# Minibinder mutations against bacterial shikimate kinase

The target was bacterial shikimate kinase.

Target sequence: MPQCLPARISLIGFMGSGKSTVGRLLAERIGYRFLDLDEIIESEAGKPVREIFATYGEEDFRRQETKELYSLTGRDKLVVATGGGAPIRMENRAFFKDESLTVYLEVSFKEFLKRTGSDEARPLLKLPPKKLKALYEKRLSVYRALGRLIMTGCKSPENITEEIISLLGAGC

Starting binder sequence: MTEREKFQKALVEFLDAAEAYLGLDADGGLDIAKDDAKDLGLELKTATYEELARVYSAFKKENGIPQ

Co-folded model of the target and the binder:
Amino acid sequence: MPQCLPARISLIGFMGSGKSTVGRLLAERIGYRFLDLDEIIESEAGKPVREIFATYGEEDFRRQETKELYSLTGRDKLVVATGGGAPIRMENRAFFKDESLTVYLEVSFKEFLKRTGSDEARPLLKLPPKKLKALYEKRLSVYRALGRLIMTGCKSPENITEEIISLLGAGC
Amino acid sequence: MTEREKFQKALVEFLDAAEAYLGLDADGGLDIAKDDAKDLGLELKTATYEELARVYSAFKKENGIPQ
Repeated sequence: MPQCLPARISLIGFMGSGKSTVGRLLAERIGYRFLDLDEIIESEAGKPVREIFATYGEEDFRRQETKELYSLTGRDKLVVATGGGAPIRMENRAFFKDESLTVYLEVSFKEFLKRTGSDEARPLLKLPPKKLKALYEKRLSVYRALGRLIMTGCKSPENITEEIISLLGAGC
Repeated sequence: MTEREKFQKALVEFLDAAEAYLGLDADGGLDIAKDDAKDLGLELKTATYEELARVYSAFKKENGIPQ
């Protein structure tokens, strides 16, 4: 019996790193339940995160995010995807360090820039904005400090899932 | 529309633009909005609608987004 699996596995990283797709595949492969923290918060509020920010403010969202995150500590066999800001909040970092095995799915800055929903809405940028690069690099350093790094470039979600499973096996 | 409703709609519009043009989730878009407000000497959480409109205009100019 594979008894060495951690109670909870967290997937962190930027939007477009494949957290949800990989998280669902991983959960299926190891017999865990997949949860998306932002989806839980949105379901409870009845509106998307951007509207929660606009209607109730960031502090209200962050308090709910922290509450929902720590509500998971009594639950086992979870794969949890979180929003990009969840690991950044200081109150949440102990969860990622102590309450889950945390995996960081890294996308390169170049790949991150290619990840918009509509080509019509985003003409080719000649140069990335300084603030976007700074945001990326600041979050990159936090994610690398909290999670086991897996590079996602040029890999299928299935291959990334296999790397995570291999990492789980090594911890046994 | 009330001033509160105008602000809410404007912030959603900013965050949608940050996603569409920069690939940011709402979290990342909000961080950019706070940074852009700070450059104008403003604090986003206490900003008026008119102040947010200035932040959004500066954001669009900085990123080459049509006004």

All structures and binding outcomes described here were computed rather than measured.

## Step 1. I32M

The binder mutation I32M was predicted to bind much more weakly than the starting design. I32, in helix 2, had rested against target K131 and L135. The methionine variant could not be placed reliably, leaving no contacts to explain the loss, and I32 was retained.

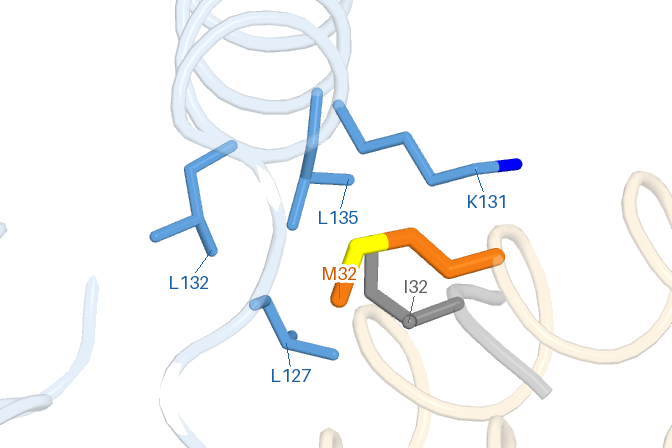
I32M near target K131, L132 and L135, with the old side chain gray, the new one orange and target residues blue. Dashes in these pictures mark polar contacts in a single prediction; the description keeps to bonds found in a majority of the models.

## Step 2. D27L

With D27L, predicted binding was much weaker. D27, in helix 2, had formed a salt bridge with target R62 and a hydrogen bond to the G85 backbone, although it lay near the like-charged E65. The variant's pose was uncertain, but leucine presumably could not satisfy this polar site. The parent sequence stood.

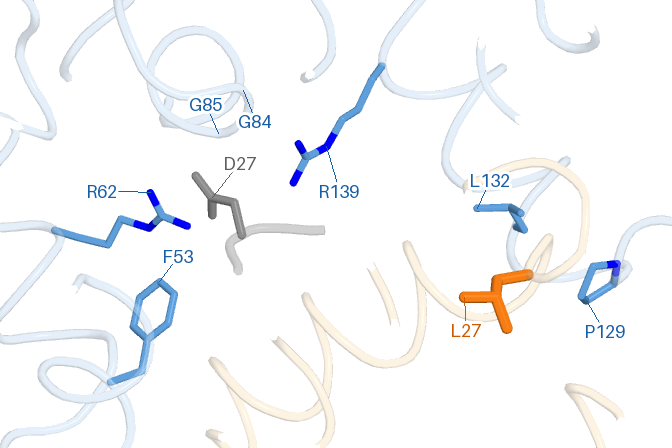
D27L overlaid on the earlier design's pose, near target R62, G85 and R139.

## Step 3. Q8S and D27S

Together, Q8S and D27S were predicted to bind more tightly, and this variant became the parent sequence. In helix 1, Q8 had touched target A54 and T55, whereas S8 kept the A54 contact and hydrogen-bonded to its backbone. S27 replaced the aspartate's interactions with hydrogen bonds to target R62 and R139, plausibly relieving repulsion from E65. Binder D25 and E62 also gained salt bridges with target R139 and K131, respectively. Neither mutation was tested alone.

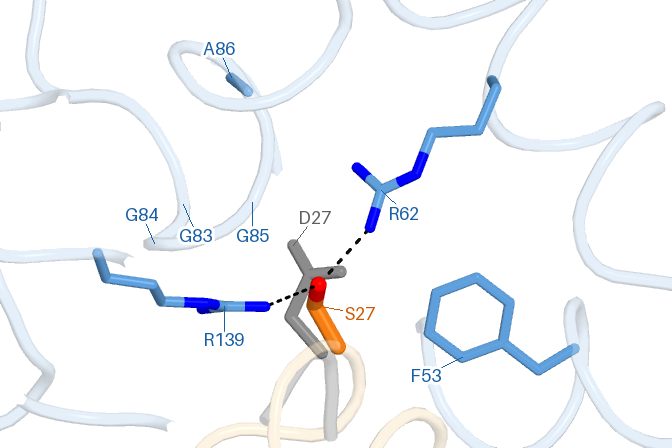
D27S beside target R62, G85 and R139.

## Step 4. G28L

G28L was predicted to bind more weakly than the parent sequence and was dropped. G28, in helix 2, had only grazed target L135 and R139. Leucine reached F112 and R139, but binder R4, E19 and L22 lost contacts with target T55, M15 and L132, respectively. The added bulk may have disturbed the binder's seating.

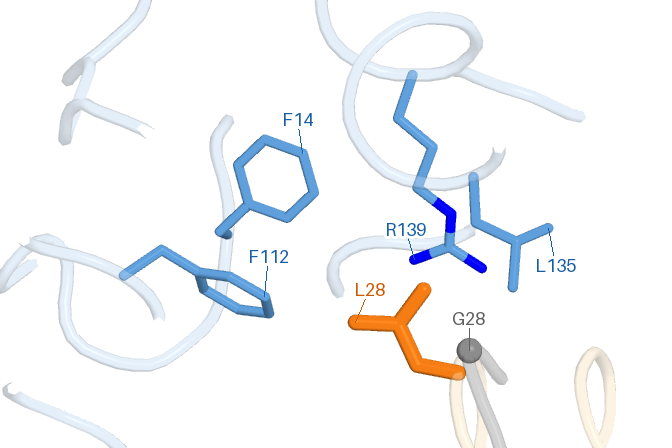
G28L among target F14, F112, L135 and R139.

## Step 5. S27Y

Much weaker binding was predicted for S27Y, so serine stayed. Tyrosine hydrogen-bonded to target D38 and touched F53, F61, R62, G83 and G85, but gave up the serine's hydrogen bond to R62. Binder R4, V12 and E19 also lost contacts, suggesting that the ring fitted only at the expense of helix 1.

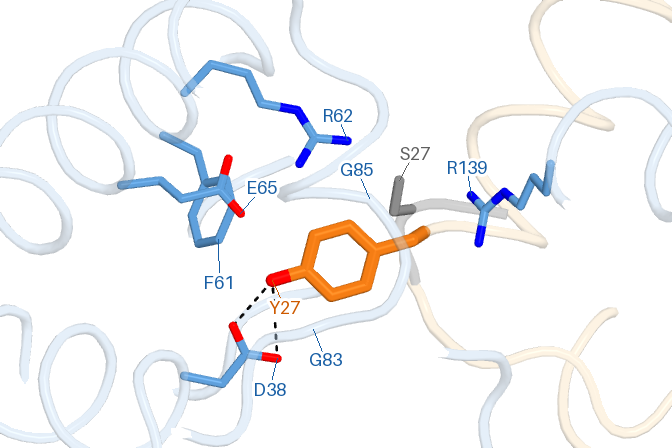
S27Y near target D38, F61, R62 and R139.

## Step 6. D25Q

The D25Q variant was expected to bind much more weakly and was discarded. From the loop between helices 1 and 2, D25 had touched target M15, hydrogen-bonded to the G84 backbone and paired with R139. No dependable pose emerged for glutamine, which is longer and lacks the charge that probably suited the arginine.

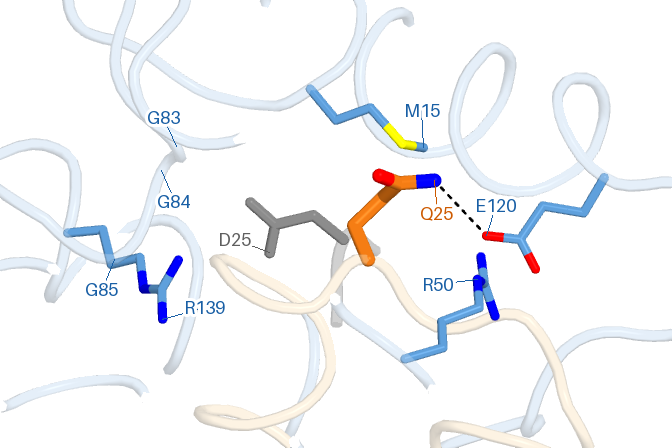
D25Q near target M15, G84 and R139.

## Step 7. E19K

E19K left predicted binding about the same, and the parent sequence was kept. Either residue at this helix 1 position lay against target M15, and binder N63 regained a contact with target P129. Charge appeared to matter little beside the nonpolar methionine.

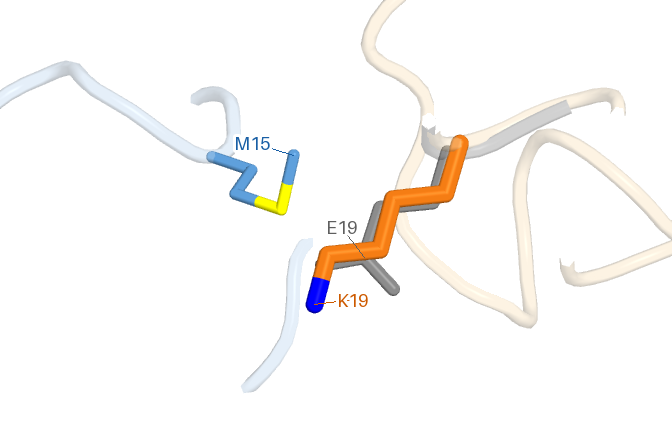
E19K beside target M15.

## Step 8. S8F and G28E

The combination of S8F and G28E was predicted to bind much more weakly and was not retained. F8 touched target A54 and T55 without the serine's hydrogen bond. E28 formed a salt bridge with target R115, but binder L22 and L24 lost contact with target L132 and L135, respectively. Crowding at position 28 would agree with step 4, although the two mutations' effects could not be separated.

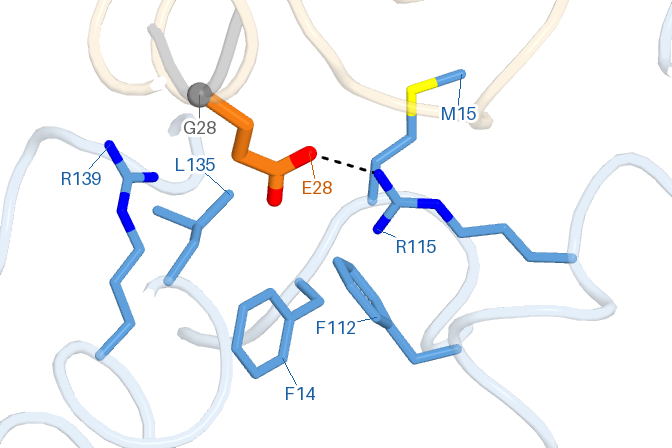
G28E near target F112, R115, L135 and R139.

## Step 9. D36Y

D36Y was predicted to bind more tightly and was adopted into the parent sequence. D36, in helix 2, had formed a salt bridge with target K131. Tyrosine lay against that lysine instead, and the bridge from binder E62 also disappeared. An aromatic ring can cover a lysine's hydrocarbon stem, which may have been worth more than additional ion pairs while binder D39 still paired with the charge.

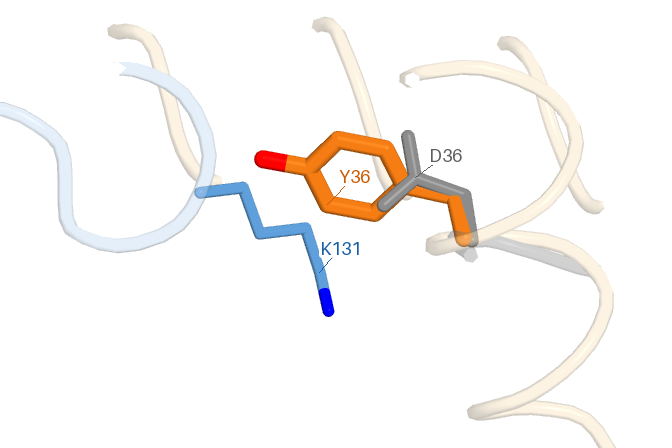
D36Y beside target K131.

## Step 10. I32M

On the current parent sequence, I32M was predicted to bind about as tightly, and it was not carried forward. Methionine preserved the isoleucine's contacts with target K131 and L135 and added L132, while binder D35 gained a salt bridge with K131. The contrast with step 1 suggested that tolerance of this mutation depended on the rest of the binder.

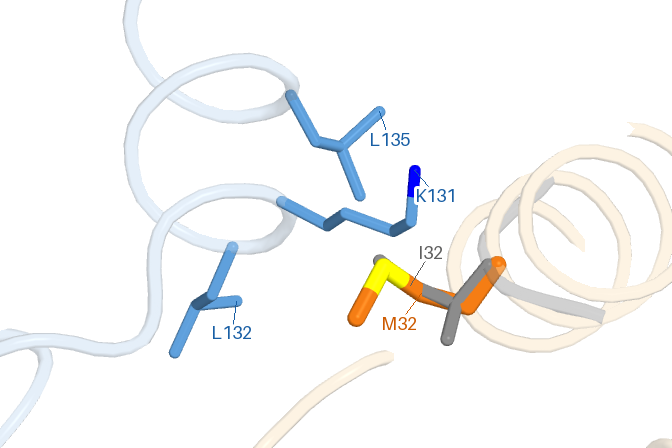
I32M against target K131, L132 and L135.

## Step 11. L24N

For L24N, the prediction was much weaker binding, and leucine was kept. This loop residue had nestled against target F112, L132 and L135. Asparagine scarcely reached them, and binder I32 lost its contact with target K131. The polar amide was probably a poor match for this hydrophobic patch.

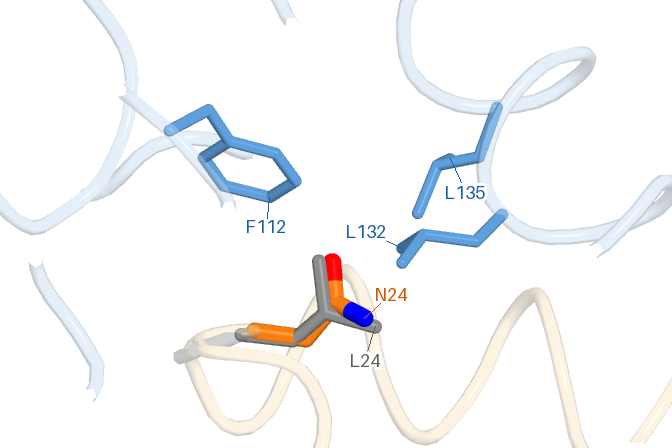
L24N facing target F112, L132 and L135.

## Step 12. L24K and Y36Q

L24K with Y36Q was predicted to bind much more weakly, leaving the parent sequence unchanged. The variant had no trustworthy pose. A charge in place of L24 would be expected to suit the target's hydrophobic patch poorly, and glutamine removed the ring beside target K131. Either could have contributed.

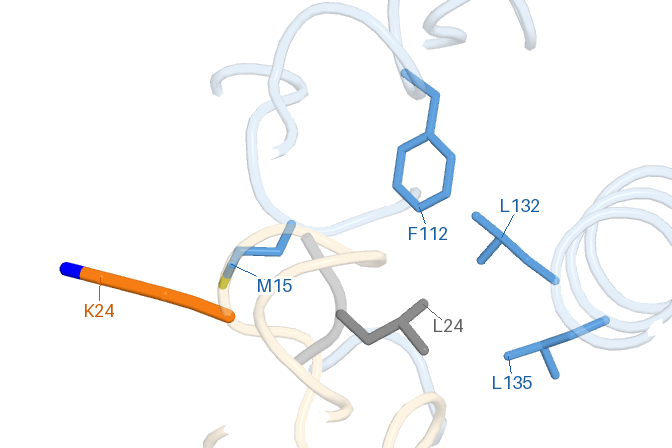
L24K overlaid on the earlier design's pose, near target F112, L132 and L135.

## Step 13. A26W and G28Y

Introducing A26W and G28Y gave much weaker predicted binding, and both were discarded. In helix 2, W26 touched target V49, R50 and F53, as alanine had. Y28 reached F14, F112, L135 and R139 and hydrogen-bonded to Y143. The pose shifted, however: binder R4 and V12 found new partners, while S8 lost its hydrogen bond and L11 its contact with target A54. One or both rings probably displaced the binder.

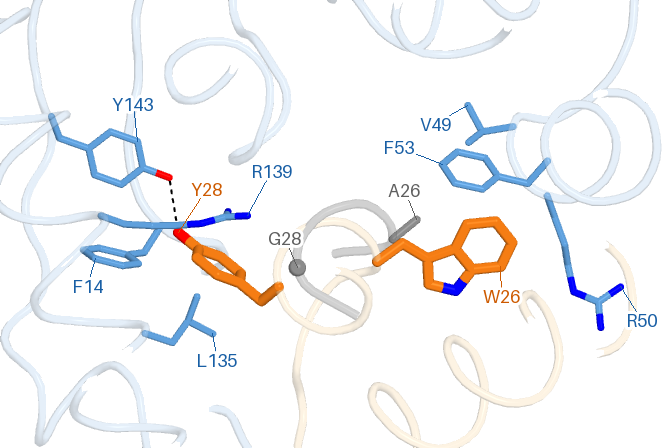
A26W and G28Y with target V49, R50, F53, L135, R139 and Y143.

## Step 14. Y36D and E62L

The variant carrying Y36D and E62L was predicted to bind more weakly and was set aside. D36 restored the salt bridge with target K131, and L62, in helix 3, leaned on this lysine, which E62 had only brushed. The outcome was consistent with the preference for tyrosine in step 9, although the leucine's own effect was unresolved.

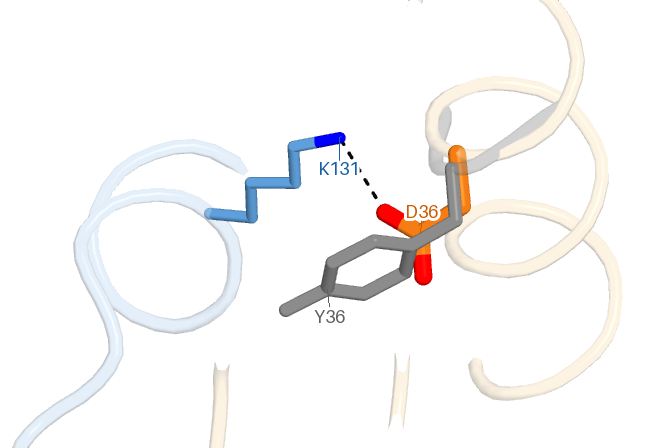
Y36D beside target K131.

## Step 15. S8G and D35Q

Predicted binding was essentially unchanged by S8G and D35Q, so the parent sequence remained. Glycine lost the hydrogen bond to target A54 and hardly met that residue. In helix 2, Q35 touched target K131 as D35 had. Neither that hydrogen bond nor the charge at position 35 seemed essential.

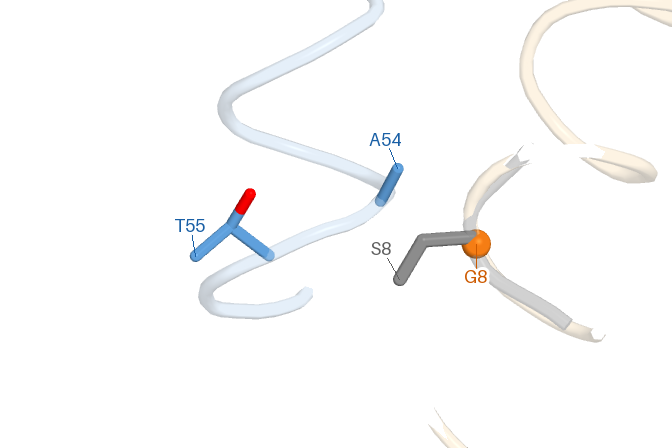
S8G near target A54 and T55.

## Step 16. L30K

L30K was predicted to bind much more weakly and was not kept. L30, in helix 2, had lain against target F53 and E58. Lysine formed a salt bridge with E58 but lost the F53 contact, suggesting that nonpolar cover of the ring mattered more than an added ion pair.

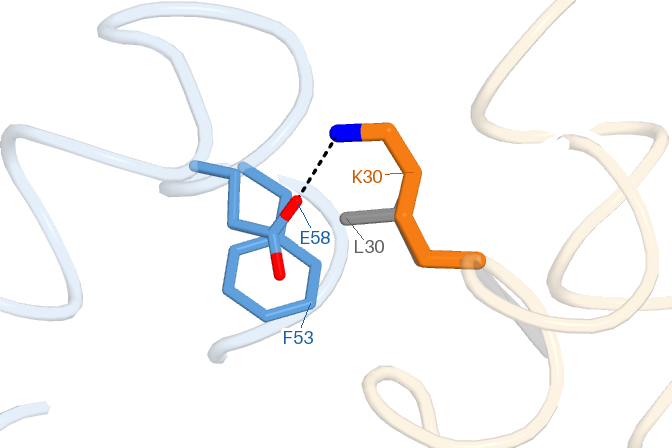
L30K beside target F53 and E58.

## Step 17. S8R and K34H

With S8R and K34H, the binder was predicted to bind about as tightly as the parent sequence, which was retained. R8 still touched target A54 and exchanged the backbone hydrogen bond for a salt bridge with E51. In helix 2, H34 replaced the lysine's salt bridge to target E58 with a hydrogen bond. Both sites may accept different polar partners, or the effects may have cancelled.

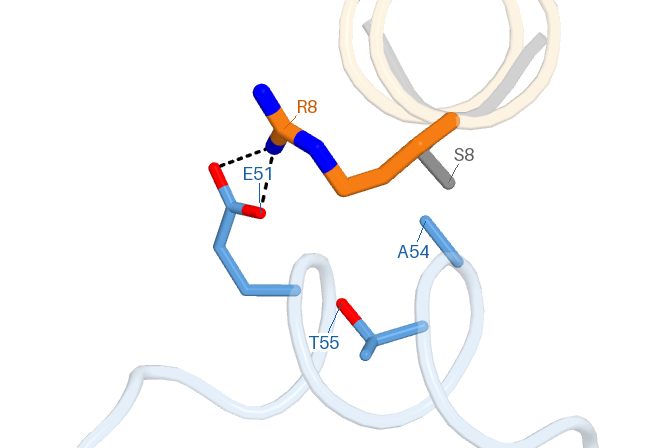
S8R near target E51, A54 and T55.

## Step 18. S8A and V12K

Weaker binding was predicted for S8A with V12K, and neither was adopted. A8 touched target A54 without a hydrogen bond. K12, in helix 1, contacted target R50 and E51 as valine had, forming no salt bridge. Because step 15 had tolerated loss of the same hydrogen bond, a positive charge beside R50 was a plausible cause, but it was not isolated.

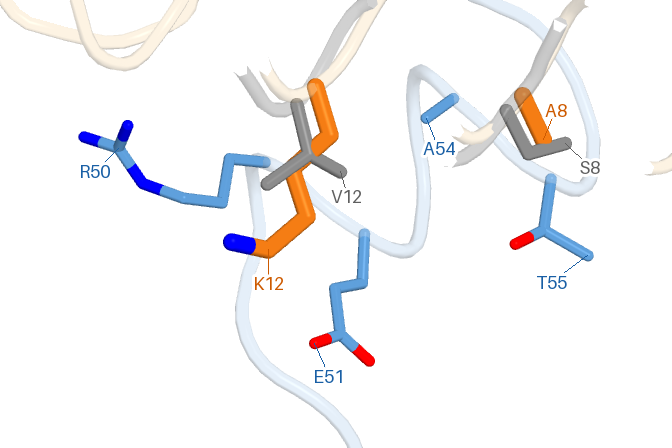
S8A and V12K near target R50, E51, A54 and T55.

## Final design and the target's preferences

The best design carried Q8S, D27S and D36Y. It had a confidently modelled interface and was predicted to bind much more tightly than the starting design.

Final binder sequence: MTEREKFSKALVEFLDAAEAYLGLDASGGLDIAKDYAKDLGLELKTATYEELARVYSAFKKENGIPQ

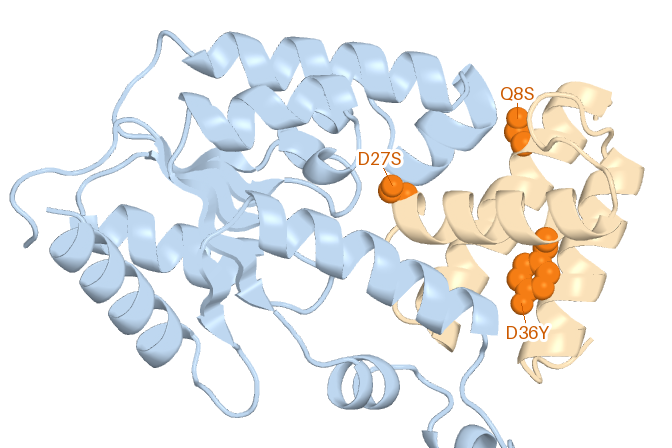
The final complex, with the target pale blue, the binder pale orange and side chains differing from the start shown as orange spheres.

The predictions favored hydrophobic side chains at binder position 24, against target F112, L132 and L135, and at position 30, against F53. Near target R62 and R139, they favored aspartate at position 25 and a small polar residue at 27, although serine was introduced only alongside Q8S. Target K131 was best served by tyrosine at position 36, with D39 supplying a salt bridge and I32 a nonpolar neighbor. Positions 8, 19, 34 and 35 appeared more permissive.

The predictions disfavored polar or charged replacements at 24 and 30, neutralizing D25, and leucine or tyrosine at 27. Every variant that enlarged G28 fared worse, and paired mutations also suggested caution with bulk at 26 and lysine at 12. New salt bridges or broader contacts were not enough when they came at the cost of the existing fit.